Researcher: The target is a thioesterase from Burkholderiales: MSALEASASPDTGLVRMRRRVRWGECDPAGVVYTPRFCDYIVEALDAFMERLLGVPLQQRMAEIDLGTPAKAMQFVFHHSLRPDQEFDMRVFVSDIRVRSFDLAMEARDLEGLRLFDAQFSAVCVHRAVRESRPLPAVLRERLEAYRASFPFGNDELDMPP

The starting minibinder is: HRRERTFALVVRNADANARDEYDAALPVPEGARLTILFEPDGDITVKVEDPDGTIEVRVERRN

Folding the sequences together gives this model.
């Protein structure tokens, strides 16, 4: 059982994932390896997609003939992550296009210090042939509703009133 | 830990085992933007952007 299953919530709040840095994720200098940051993003993506489409996720995606391979990942690192450090990742929808969408993610320690920002760009494909496809209507609708409920670009605080 | 403000990208290219790992080390200064673009041909493009300039490297997938 992964920590992502524990963070998936039936409530309709902002998707967030609590994570703790493990020793195996750090290089000898005590800095998290870059491929491990990609893992953090994929874990947050899975939690987000489960919120939108339900579980088990792969079955739900198959029912709508959907794959969402990564097109790009972006990071801005503000502070190094240390072994045993805990942080929360929060997920927002930053863009919705015809065949693709972007998620913005913010990682903060438990005191609110911004550790890194990330962006995940997904392309939608047909599962079998992996050719580009338009967003399925259900996915577009749920992405739009989530974006309306939790707008990205407001940097006032973590969660406003 | 305060002395370690630079994040180094370590992407390991698989040897003949055809893993999707890439072997590059690229410093990523604090505040810089790291972009990993997954190219259709299986290569990746790694870009590091900061106010002083941009480094861009295309890393080939091993055959």
């Amino acid at each position: 059982m992964s920590a992502l299953e524990a963070s998936a919530s039936p409530d309709t709040g902002l998707v967030r994932m609590r994570r703790r840095v493990r020793w195996g994720e750090c290089d000898p200098a005590g800095v998290v390896y870059t491929p491990r940051f990609c893992d953090y993003i994929v874990e947050a993506l899975d939690a987000f997609m489960e919120r939108l489409l339900g579980v088990p996720l792969q079955q739900r995606m198959a029912e709508i003939d959907l794959g969402t391979p990564a097109k790009a990942m972006q990071f801005v690192f503000h502070h190094s992550l240390r072994p045993d450090q805990e942080f929360d990742m929060r997920v927002f929808v930053s863009d919705i296009r015809v065949r693709s969408f972007d998620l913005a993610m913010e990682a903060r320690d438990l005191e609110g210090l911004r550790l890194f920002d990330a962006q995940f760009s997904a392309v939608c494909v047909h599962r079998a042939v992996r050719e580009s496809r338009p967003l399925p209507a259900v996915l577009r609708e749920r992405l739009e509703a989530y974006r309306a409920s939790f707008p990205f670009g407001n940097d006032e605080l973590d969660m406003p009133p | 830990h305060r002395r370690e403000r630079t994040f180094a990208l370590v992407v390991r290219n698989a040897d003949a085992n055809a893993r999707d790992e890439y072997d590059a080390a690229l410093p990523v200064p604090e505040g810089a933007r790291l972009t990993i673009l997954f190219e259709p041909d299986g290569d990746i493009t790694v870009k590091v952007e900061d106010p002083d300039g941009t480094i861009e490297v295309r890393v080939e997938r091993r055959n």

Modeller: All structures and effects here come from computational prediction of the interface, not from measurement.

Researcher: In the binder, Phe7 rests against target Val31, Phe37 and Phe77, Ala8 and Ala32 only graze the target, and Thr6 makes no steady contact. Will the target be bound less tightly after Thr6→Leu + Phe7→Leu + Ala8→Val + Ala32→Ser?

Modeller: No, more tightly in the prediction, so this becomes the incumbent, the design that subsequent variants build on. The pose shifts: Leu7 meets target Thr34 and Pro35, and Ser32 forms a backbone hydrogen bond with target Phe77. Binder Arg12 and Asp15 gain salt bridges to target Asp46 and Arg130, respectively. The new fit probably helps, but no single substitution can be credited.

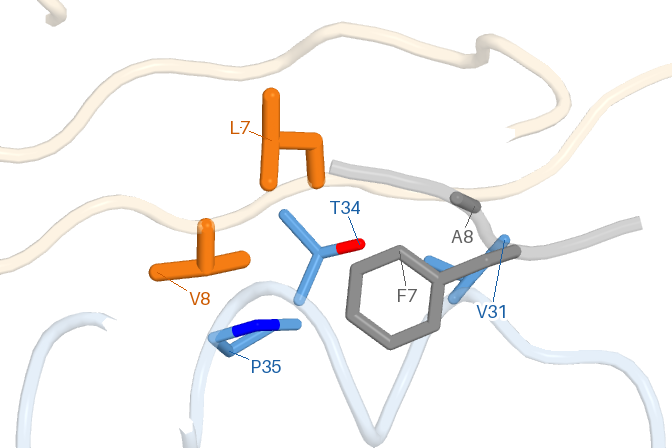
Phe7→Leu and Ala8→Val near target Val31, Thr34 and Pro35, with the old binder overlaid on the new pose, old side chains gray, new ones orange and target residues blue. These views use one predicted model apiece and draw its polar contacts as dashes; the discussion ignores those that don't recur across predictions.

Researcher: Besides its salt bridge, binder loop residue Asp15 contacts target Arg127, while Ile36, in the binder's third strand, pairs with the backbone of target Met73. Is Asp15→Asn + Ile36→Thr a poorer binder than the incumbent?

Modeller: Yes, it is predicted to be poorer, and no reliable pose emerges. Losing the charge may matter, or polar threonine may support the strand less well than isoleucine.

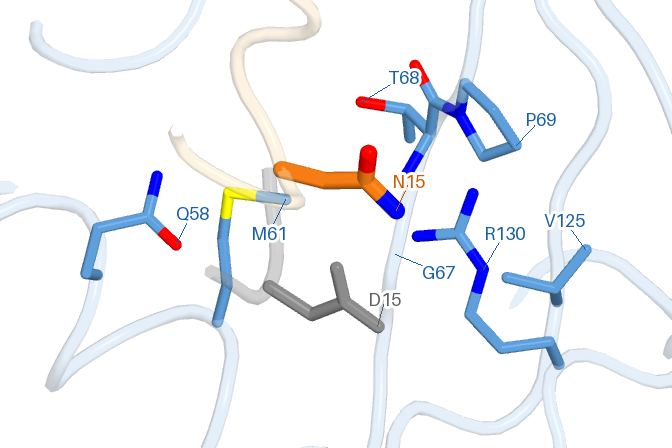
Asp15→Asn with nearby target residues, including Gln58, Met61 and Arg130.

Researcher: Binder Ala14 touches target Gln58 and Met61, Gly31 pairs with target Phe77, Phe38 lies along target Ala70 to Met73, and Leu6 has no steady partner. Is Leu6→Val + Ala14→Ile + Gly31→Trp + Phe38→Met an upgrade or a downgrade for binding?

Modeller: A large predicted downgrade. The binder cannot be placed with confidence. Added bulk at position 31 or loss of the ring at 38 could disturb either end of its pairing strand.

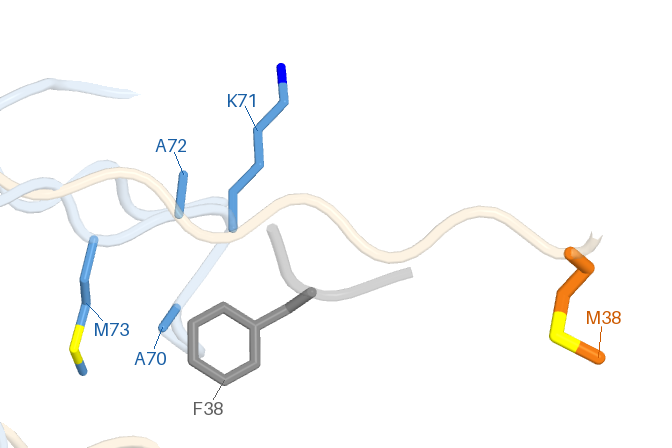
Phe38→Met, overlaid on the earlier pose, beside target Ala70, Lys71, Ala72 and Met73.

Researcher: Binder Ser32 bonds to target Phe77 through its backbone. Will the target be bound less tightly after Ser32→Met alone?

Modeller: Yes, far less tightly by the prediction, again without a trustworthy pose. Methionine has the same backbone, so I infer that its long side chain fits badly here.

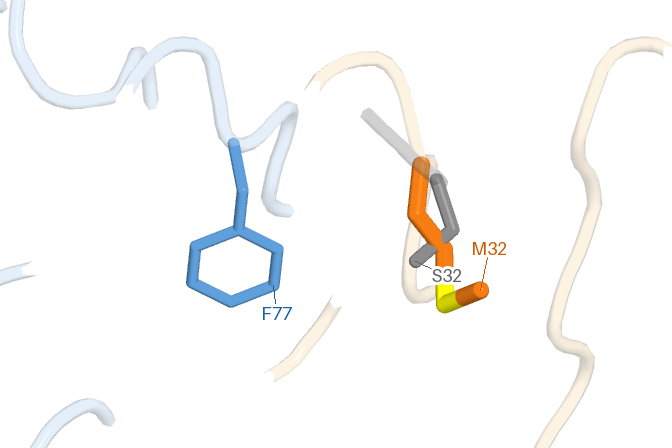
Ser32→Met next to target Phe77.

Researcher: Ala16 sits in a binder loop with no steady target contact. Is Ala16→Glu a poorer binder than the incumbent?

Modeller: No, it is modelled as equivalent, and is not kept. Glu16 finds no partner either. The salt bridge from binder Asp15 to target Arg130 disappears, suggesting that it is dispensable.

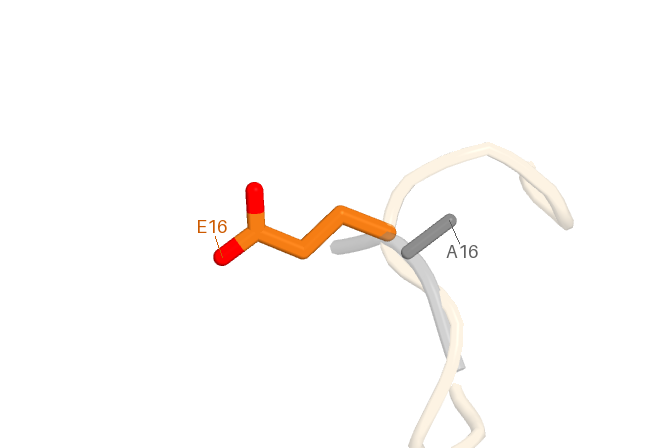
Ala16→Glu, with no target residue close enough to draw.

Researcher: Binder Ala14 has a backbone hydrogen bond to target Gln58 and leans on target Met61, while Asp23, in the binder's second strand, has no steady contact. Is Ala14→Gly + Asp23→Glu an upgrade or a downgrade?

Modeller: A predicted upgrade, and the new incumbent. Gly14 only brushes target Thr68, Pro69 and Arg130. Glycine may let the loop adopt a more comfortable shape, though its effect cannot be separated from that of Glu23.

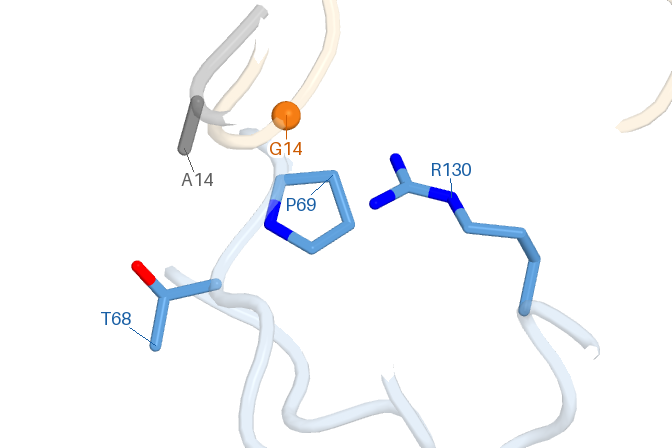
Ala14→Gly near target Thr68, Pro69 and Arg130, with the old binder overlaid on the new pose.

Researcher: Neither Val46, in the binder's fourth strand, nor its loop residue Glu60 engages the target. Will binding be less tight after Val46→Leu + Glu60→Lys?

Modeller: No, it is computed to be tighter, and both substitutions carry forward. Neither new residue engages the target, so contacts do not explain this. Internal packing or overall charge might.

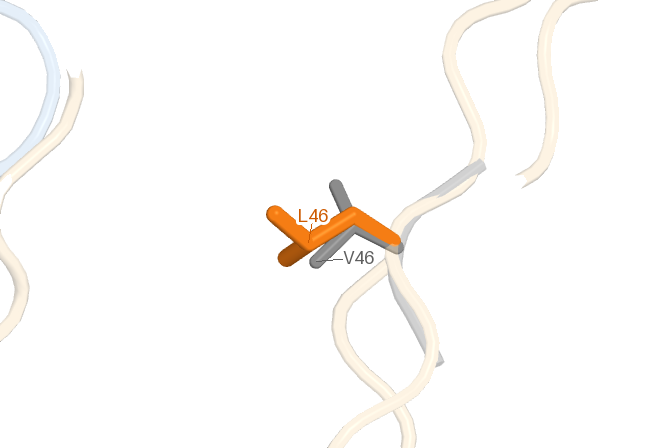
Val46→Leu, with no target residue within drawing range.

Researcher: Binder loop residues Ala16 and Arg19 also lack steady target contacts. Is Ala16→Glu + Arg19→Pro a poorer binder than the incumbent?

Modeller: Yes, poorer in the prediction. Both remain unengaged, but binder Val8 loses a backbone hydrogen bond that the incumbent makes to target Tyr33. Since Glu16 alone was neutral in an earlier design, I suspect that proline restricts the loop.

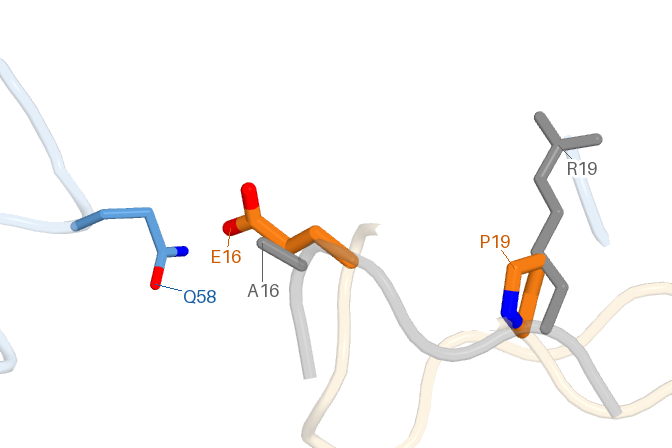
Ala16→Glu and Arg19→Pro with target Gln58.

Researcher: Binder Leu6 now bonds through its backbone to target Tyr33, and Phe38 covers target Ala70 to Met73. Is Leu6→Thr + Phe38→Leu an upgrade or a downgrade?

Modeller: A large downgrade in predicted binding. Leu38 keeps target Ala70 and Lys71 but no longer reaches Ala72 or Met73, and binder positions 6 and 8 lose their bonds to target Tyr33. Either weakened patch could be responsible.

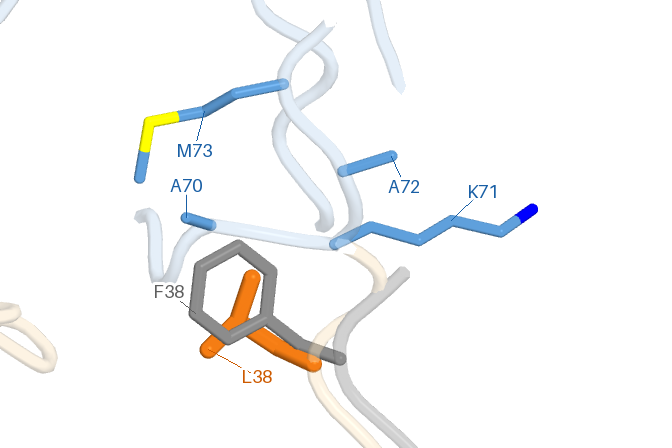
Phe38→Leu against target Ala70, Lys71, Ala72 and Met73.

Researcher: Binder Asp15 now barely reaches target Arg130, Val28 touches target Thr34 and Phe77, Leu34 sits against target Phe75 and Phe77, and Phe38 holds its usual patch. Will the target be bound less tightly after Asp15→Tyr + Val28→Ile + Leu34→Phe + Phe38→Tyr?

Modeller: Yes, less tightly, as modelled. Phe34 and Tyr38 keep their predecessors' contacts, and Tyr15 stays marginal. However, Ile28 loses target Thr34, and binder Glu30 and Ser32 lose bonds to the target backbone. The larger side chains may nudge the strand out of alignment.

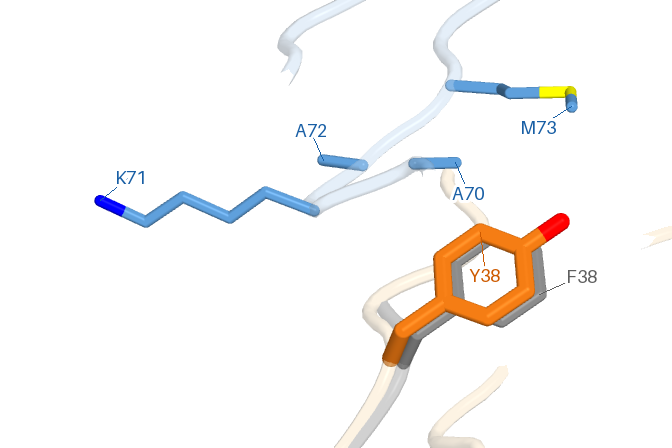
Phe38→Tyr alongside target Ala70 through Met73.

Researcher: Binder Arg5 grazes target Asp27 and Val31, and Glu30 touches target His79 and hydrogen-bonds to Ser80. Binder Gly31 pairs with target Phe77, while Arg33 bonds to target Gln74 and lies across Val76. Is Arg5→Met + Glu30→Gln + Gly31→Ser + Arg33→Ile a poorer binder?

Modeller: Yes, it is expected to be much poorer. Met5 reaches target Thr34 and Ser31 keeps the pairing, but Gln30 moves to target His78 and Ile33 cannot hydrogen-bond to target Gln74 through its side chain. Binder Val8 and Ser32 also lose backbone bonds. The eroded polar network is a plausible cause.

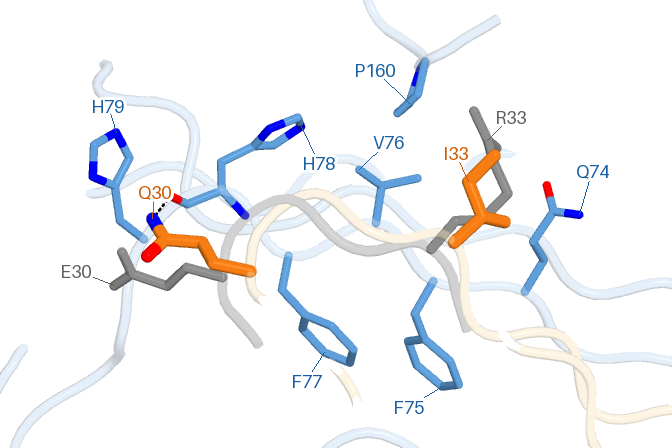
Arg33→Ile and Glu30→Gln along target Gln74 through His79.

Researcher: Binder Val8 has its backbone bond to target Tyr33, and Asp15 lightly touches target Arg130. Is Val8→Ala + Asp15→Leu an upgrade or a downgrade?

Modeller: A large computed downgrade. The pose shifts, neither new residue holds a contact, and binder Leu9 leaves target Pro35. Valine favors strand geometry more than alanine, so the first strand may loosen, although Leu15 could contribute too.

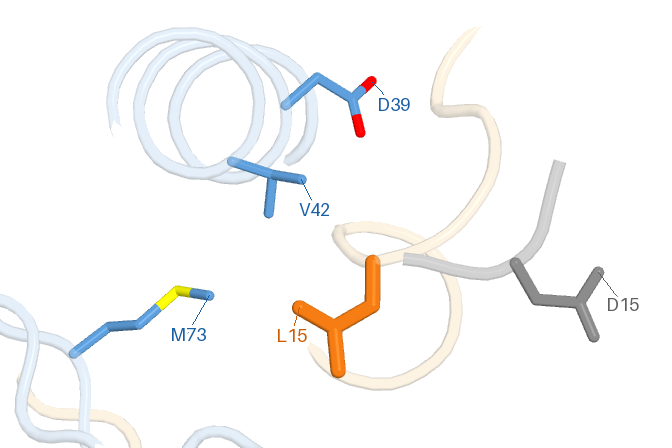
Asp15→Leu with target Asp39, Val42 and Met73, the old binder overlaid on the new pose.

Researcher: Binder Leu7 rests on target Thr34 and Pro35, while Lys60 has no steady partner. Will the target be bound less tightly after Leu7→Phe + Lys60→Pro?

Modeller: No, about equally tightly in the prediction, so the incumbent stays. Phe7 touches the same residues, and binder Leu9 gains target Cys38. This helical patch apparently accepts either hydrophobic side chain.

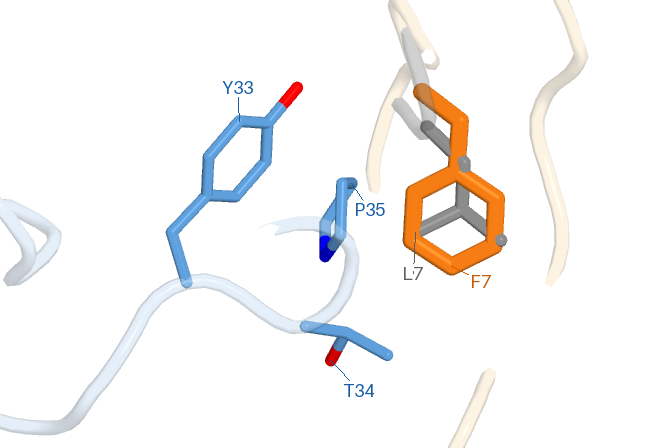
Leu7→Phe beside target Tyr33, Thr34 and Pro35.

Researcher: Binder Asn13 bonds through its backbone to target Arg130, Gly31 and Arg33 bond to target Phe77 and Gln74, and Leu37 skims target Lys71 and Ala72. Is Asn13→Arg + Gly31→Met + Arg33→Gln + Leu37→Gln a poorer binder than the incumbent?

Modeller: Yes, a poorer one as modelled. Arg13 and Gln37 bond to the target backbone, and Met31 adds contact with target His78. Yet binder positions 33 and 35 stop bonding to target Gln74, and Glu30 loses the backbone of target Ser80. Those losses may outweigh the gains.

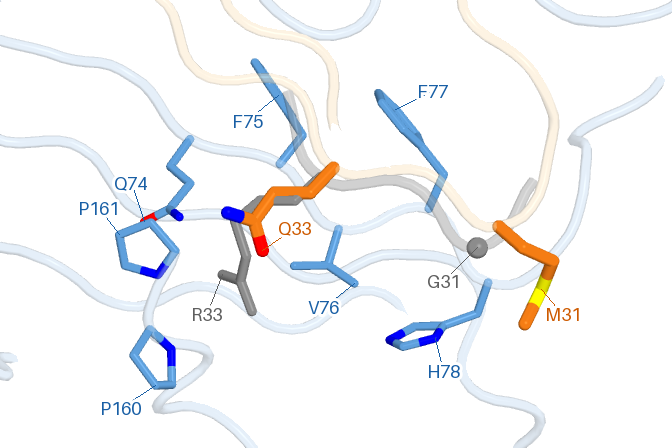
Arg33→Gln and Gly31→Met along target Gln74 through His78.

Researcher: Arg5, in the binder's first strand, only brushes target Asp27 and Val31. Is Arg5→Lys an upgrade or a downgrade?

Modeller: An upgrade in predicted binding, and it becomes the incumbent. Lys5 merely grazes target Thr34, so although this substitution is isolated, its contacts do not explain the gain.

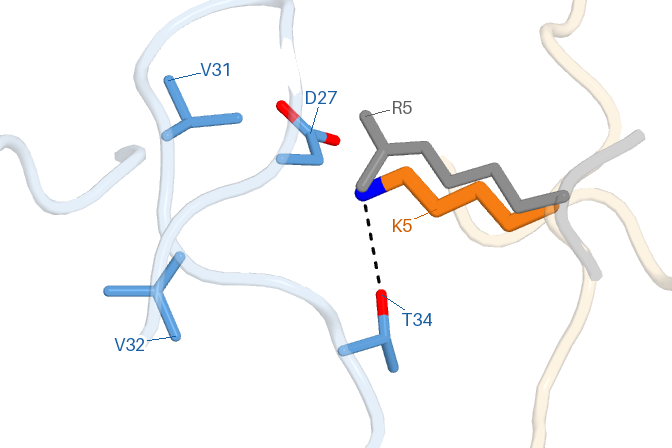
Arg5→Lys near target Asp27, Val31, Val32 and Thr34.

Researcher: Binder Asn13 now touches target Pro69 and bonds to the backbone of Ala70. Binder Arg33 and Thr35 bond to target Gln74, and Leu34 sits on target Phe75 and Phe77. Will binding be less tight after Asn13→Val + Arg33→Val + Leu34→Met + Thr35→Ser?

Modeller: Yes, it is predicted to be far weaker. Met34 and Ser35 preserve the old contacts, but Val13 and Val33 lose their hydrogen bonds. Valine's side chain offers no donor, which may account for the drop.

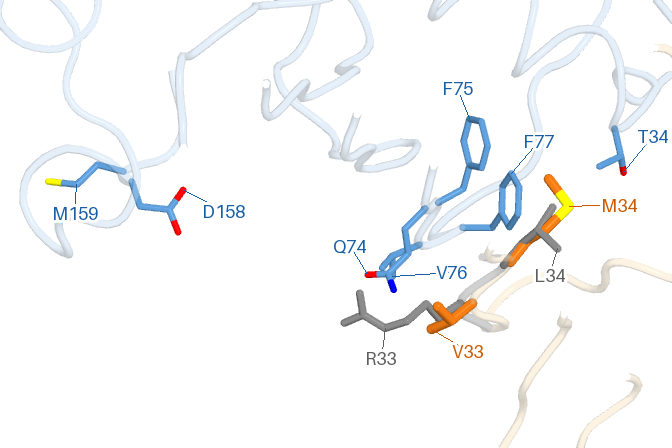
Leu34→Met and Arg33→Val near target Thr34 and Gln74 through Phe77.

Researcher: Binder Lys5 grazes target Thr34, and Glu21, in the binder's second strand, has no steady contact. Is Lys5→Arg + Glu21→Arg a poorer binder than the incumbent?

Modeller: No, it is computed to be equivalent, and is not adopted. Arg5 forms a salt bridge with target Asp27 and Arg21 stays unengaged, while binder Asn13 loses target Pro69 and Ala70. These changes may cancel, so lysine's advantage seems to depend on context.

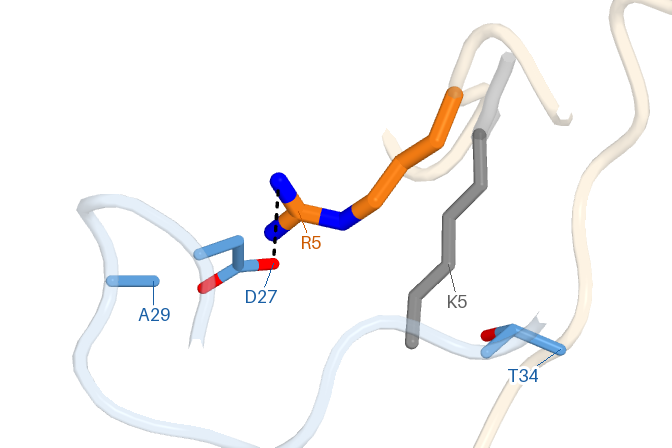
Lys5→Arg near target Asp27, Ala29 and Thr34.

Researcher: Binder loop residues Ala16 and Arg62 have no lasting target contacts. Is Ala16→Glu + Arg62→Leu an upgrade or a downgrade?

Modeller: A predicted downgrade, with no change in contacts to explain it. Both substitutions make the binder more negative, which might matter, although Glu16 alone was tolerated earlier.

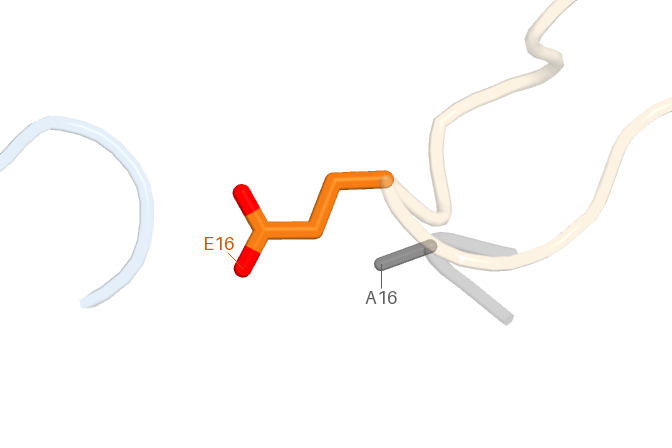
Ala16→Glu, with no target residue near enough to show.

Researcher: Binder Glu30 lies against target His78 and His79 and bonds to the backbone of Ser80, while binder Arg33 engages target Gln74 and Val76. Will the target be bound less tightly after Glu30→His + Arg33→Tyr?

Modeller: Yes, much less tightly in the prediction. Tyr33 keeps those contacts and adds target Pro160, but His30 bonds to target His78 instead of Ser80, and binder Thr35 loses its bond to target Gln74. The rings probably disturb the hydrogen bonding along this edge.

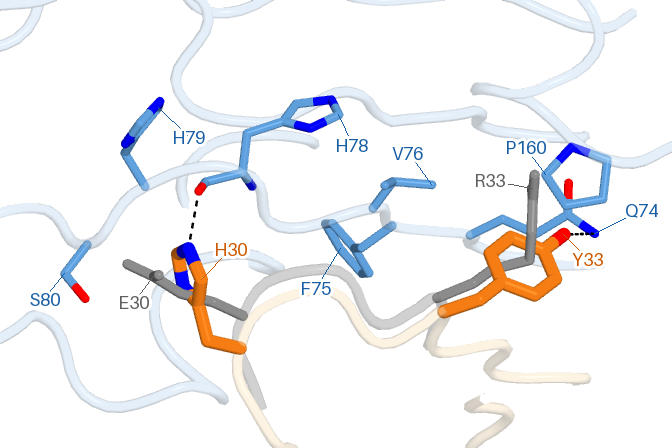
Arg33→Tyr and Glu30→His with target Gln74, Val76, His78, His79, Ser80 and Pro160.

Researcher: Which design comes out best overall?

Modeller: The incumbent carrying Arg5→Lys + Thr6→Leu + Phe7→Leu + Ala8→Val + Ala14→Gly + Asp23→Glu + Ala32→Ser + Val46→Leu + Glu60→Lys. It is predicted to bind far better than the starting design, with a confidently modelled interface.

Its sequence is: HRREKLLVLVVRNGDANARDEYEAALPVPEGSRLTILFEPDGDITLKVEDPDGTIEVRVKRRN

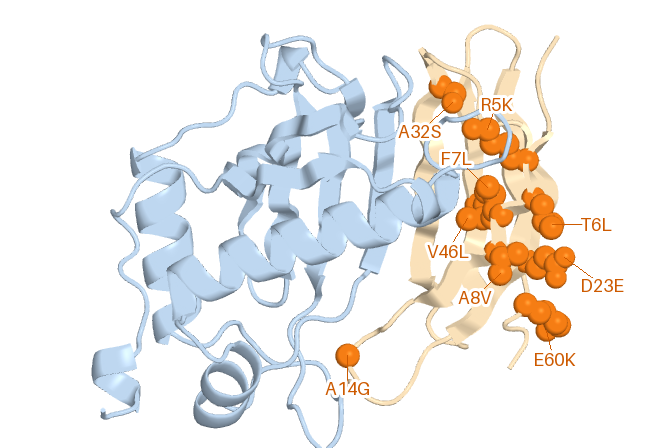
The whole final complex, with the target pale blue, the binder pale orange and side chains that differ from the start as orange spheres.

Researcher: What does this target want from a binder?

Modeller: The predictions favor a strand that pairs backbone to backbone with target Lys71, Met73, Phe75 and Phe77. On the binder, that means small residues at Gly31 and Ser32, hydrophobic ones at Leu34 and Ile36, and the ring of Phe38 across target Ala70 to Met73. Polar side chains complete the edge, with Arg33 and Thr35 bonding to target Gln74, and Glu30 to target Ser80.

They also favor a second patch, where the backbones of binder Leu6 and Val8 bond to target Tyr33, and hydrophobic residues at binder positions 7, 9 and 28 cover target Thr34 and Pro35. From the binder's loop, Arg12 pairs with target Asp46 and Asn13 bonds to target Ala70.

The clearest substitution to avoid is methionine at binder position 32. Every variant replacing binder Glu30, Gly31, Arg33 or Phe38 is also predicted to bind worse, though always alongside other substitutions. Extra contacts often fail to make up for lost hydrogen bonds along the strand, and positions outside the interface cannot be assumed neutral.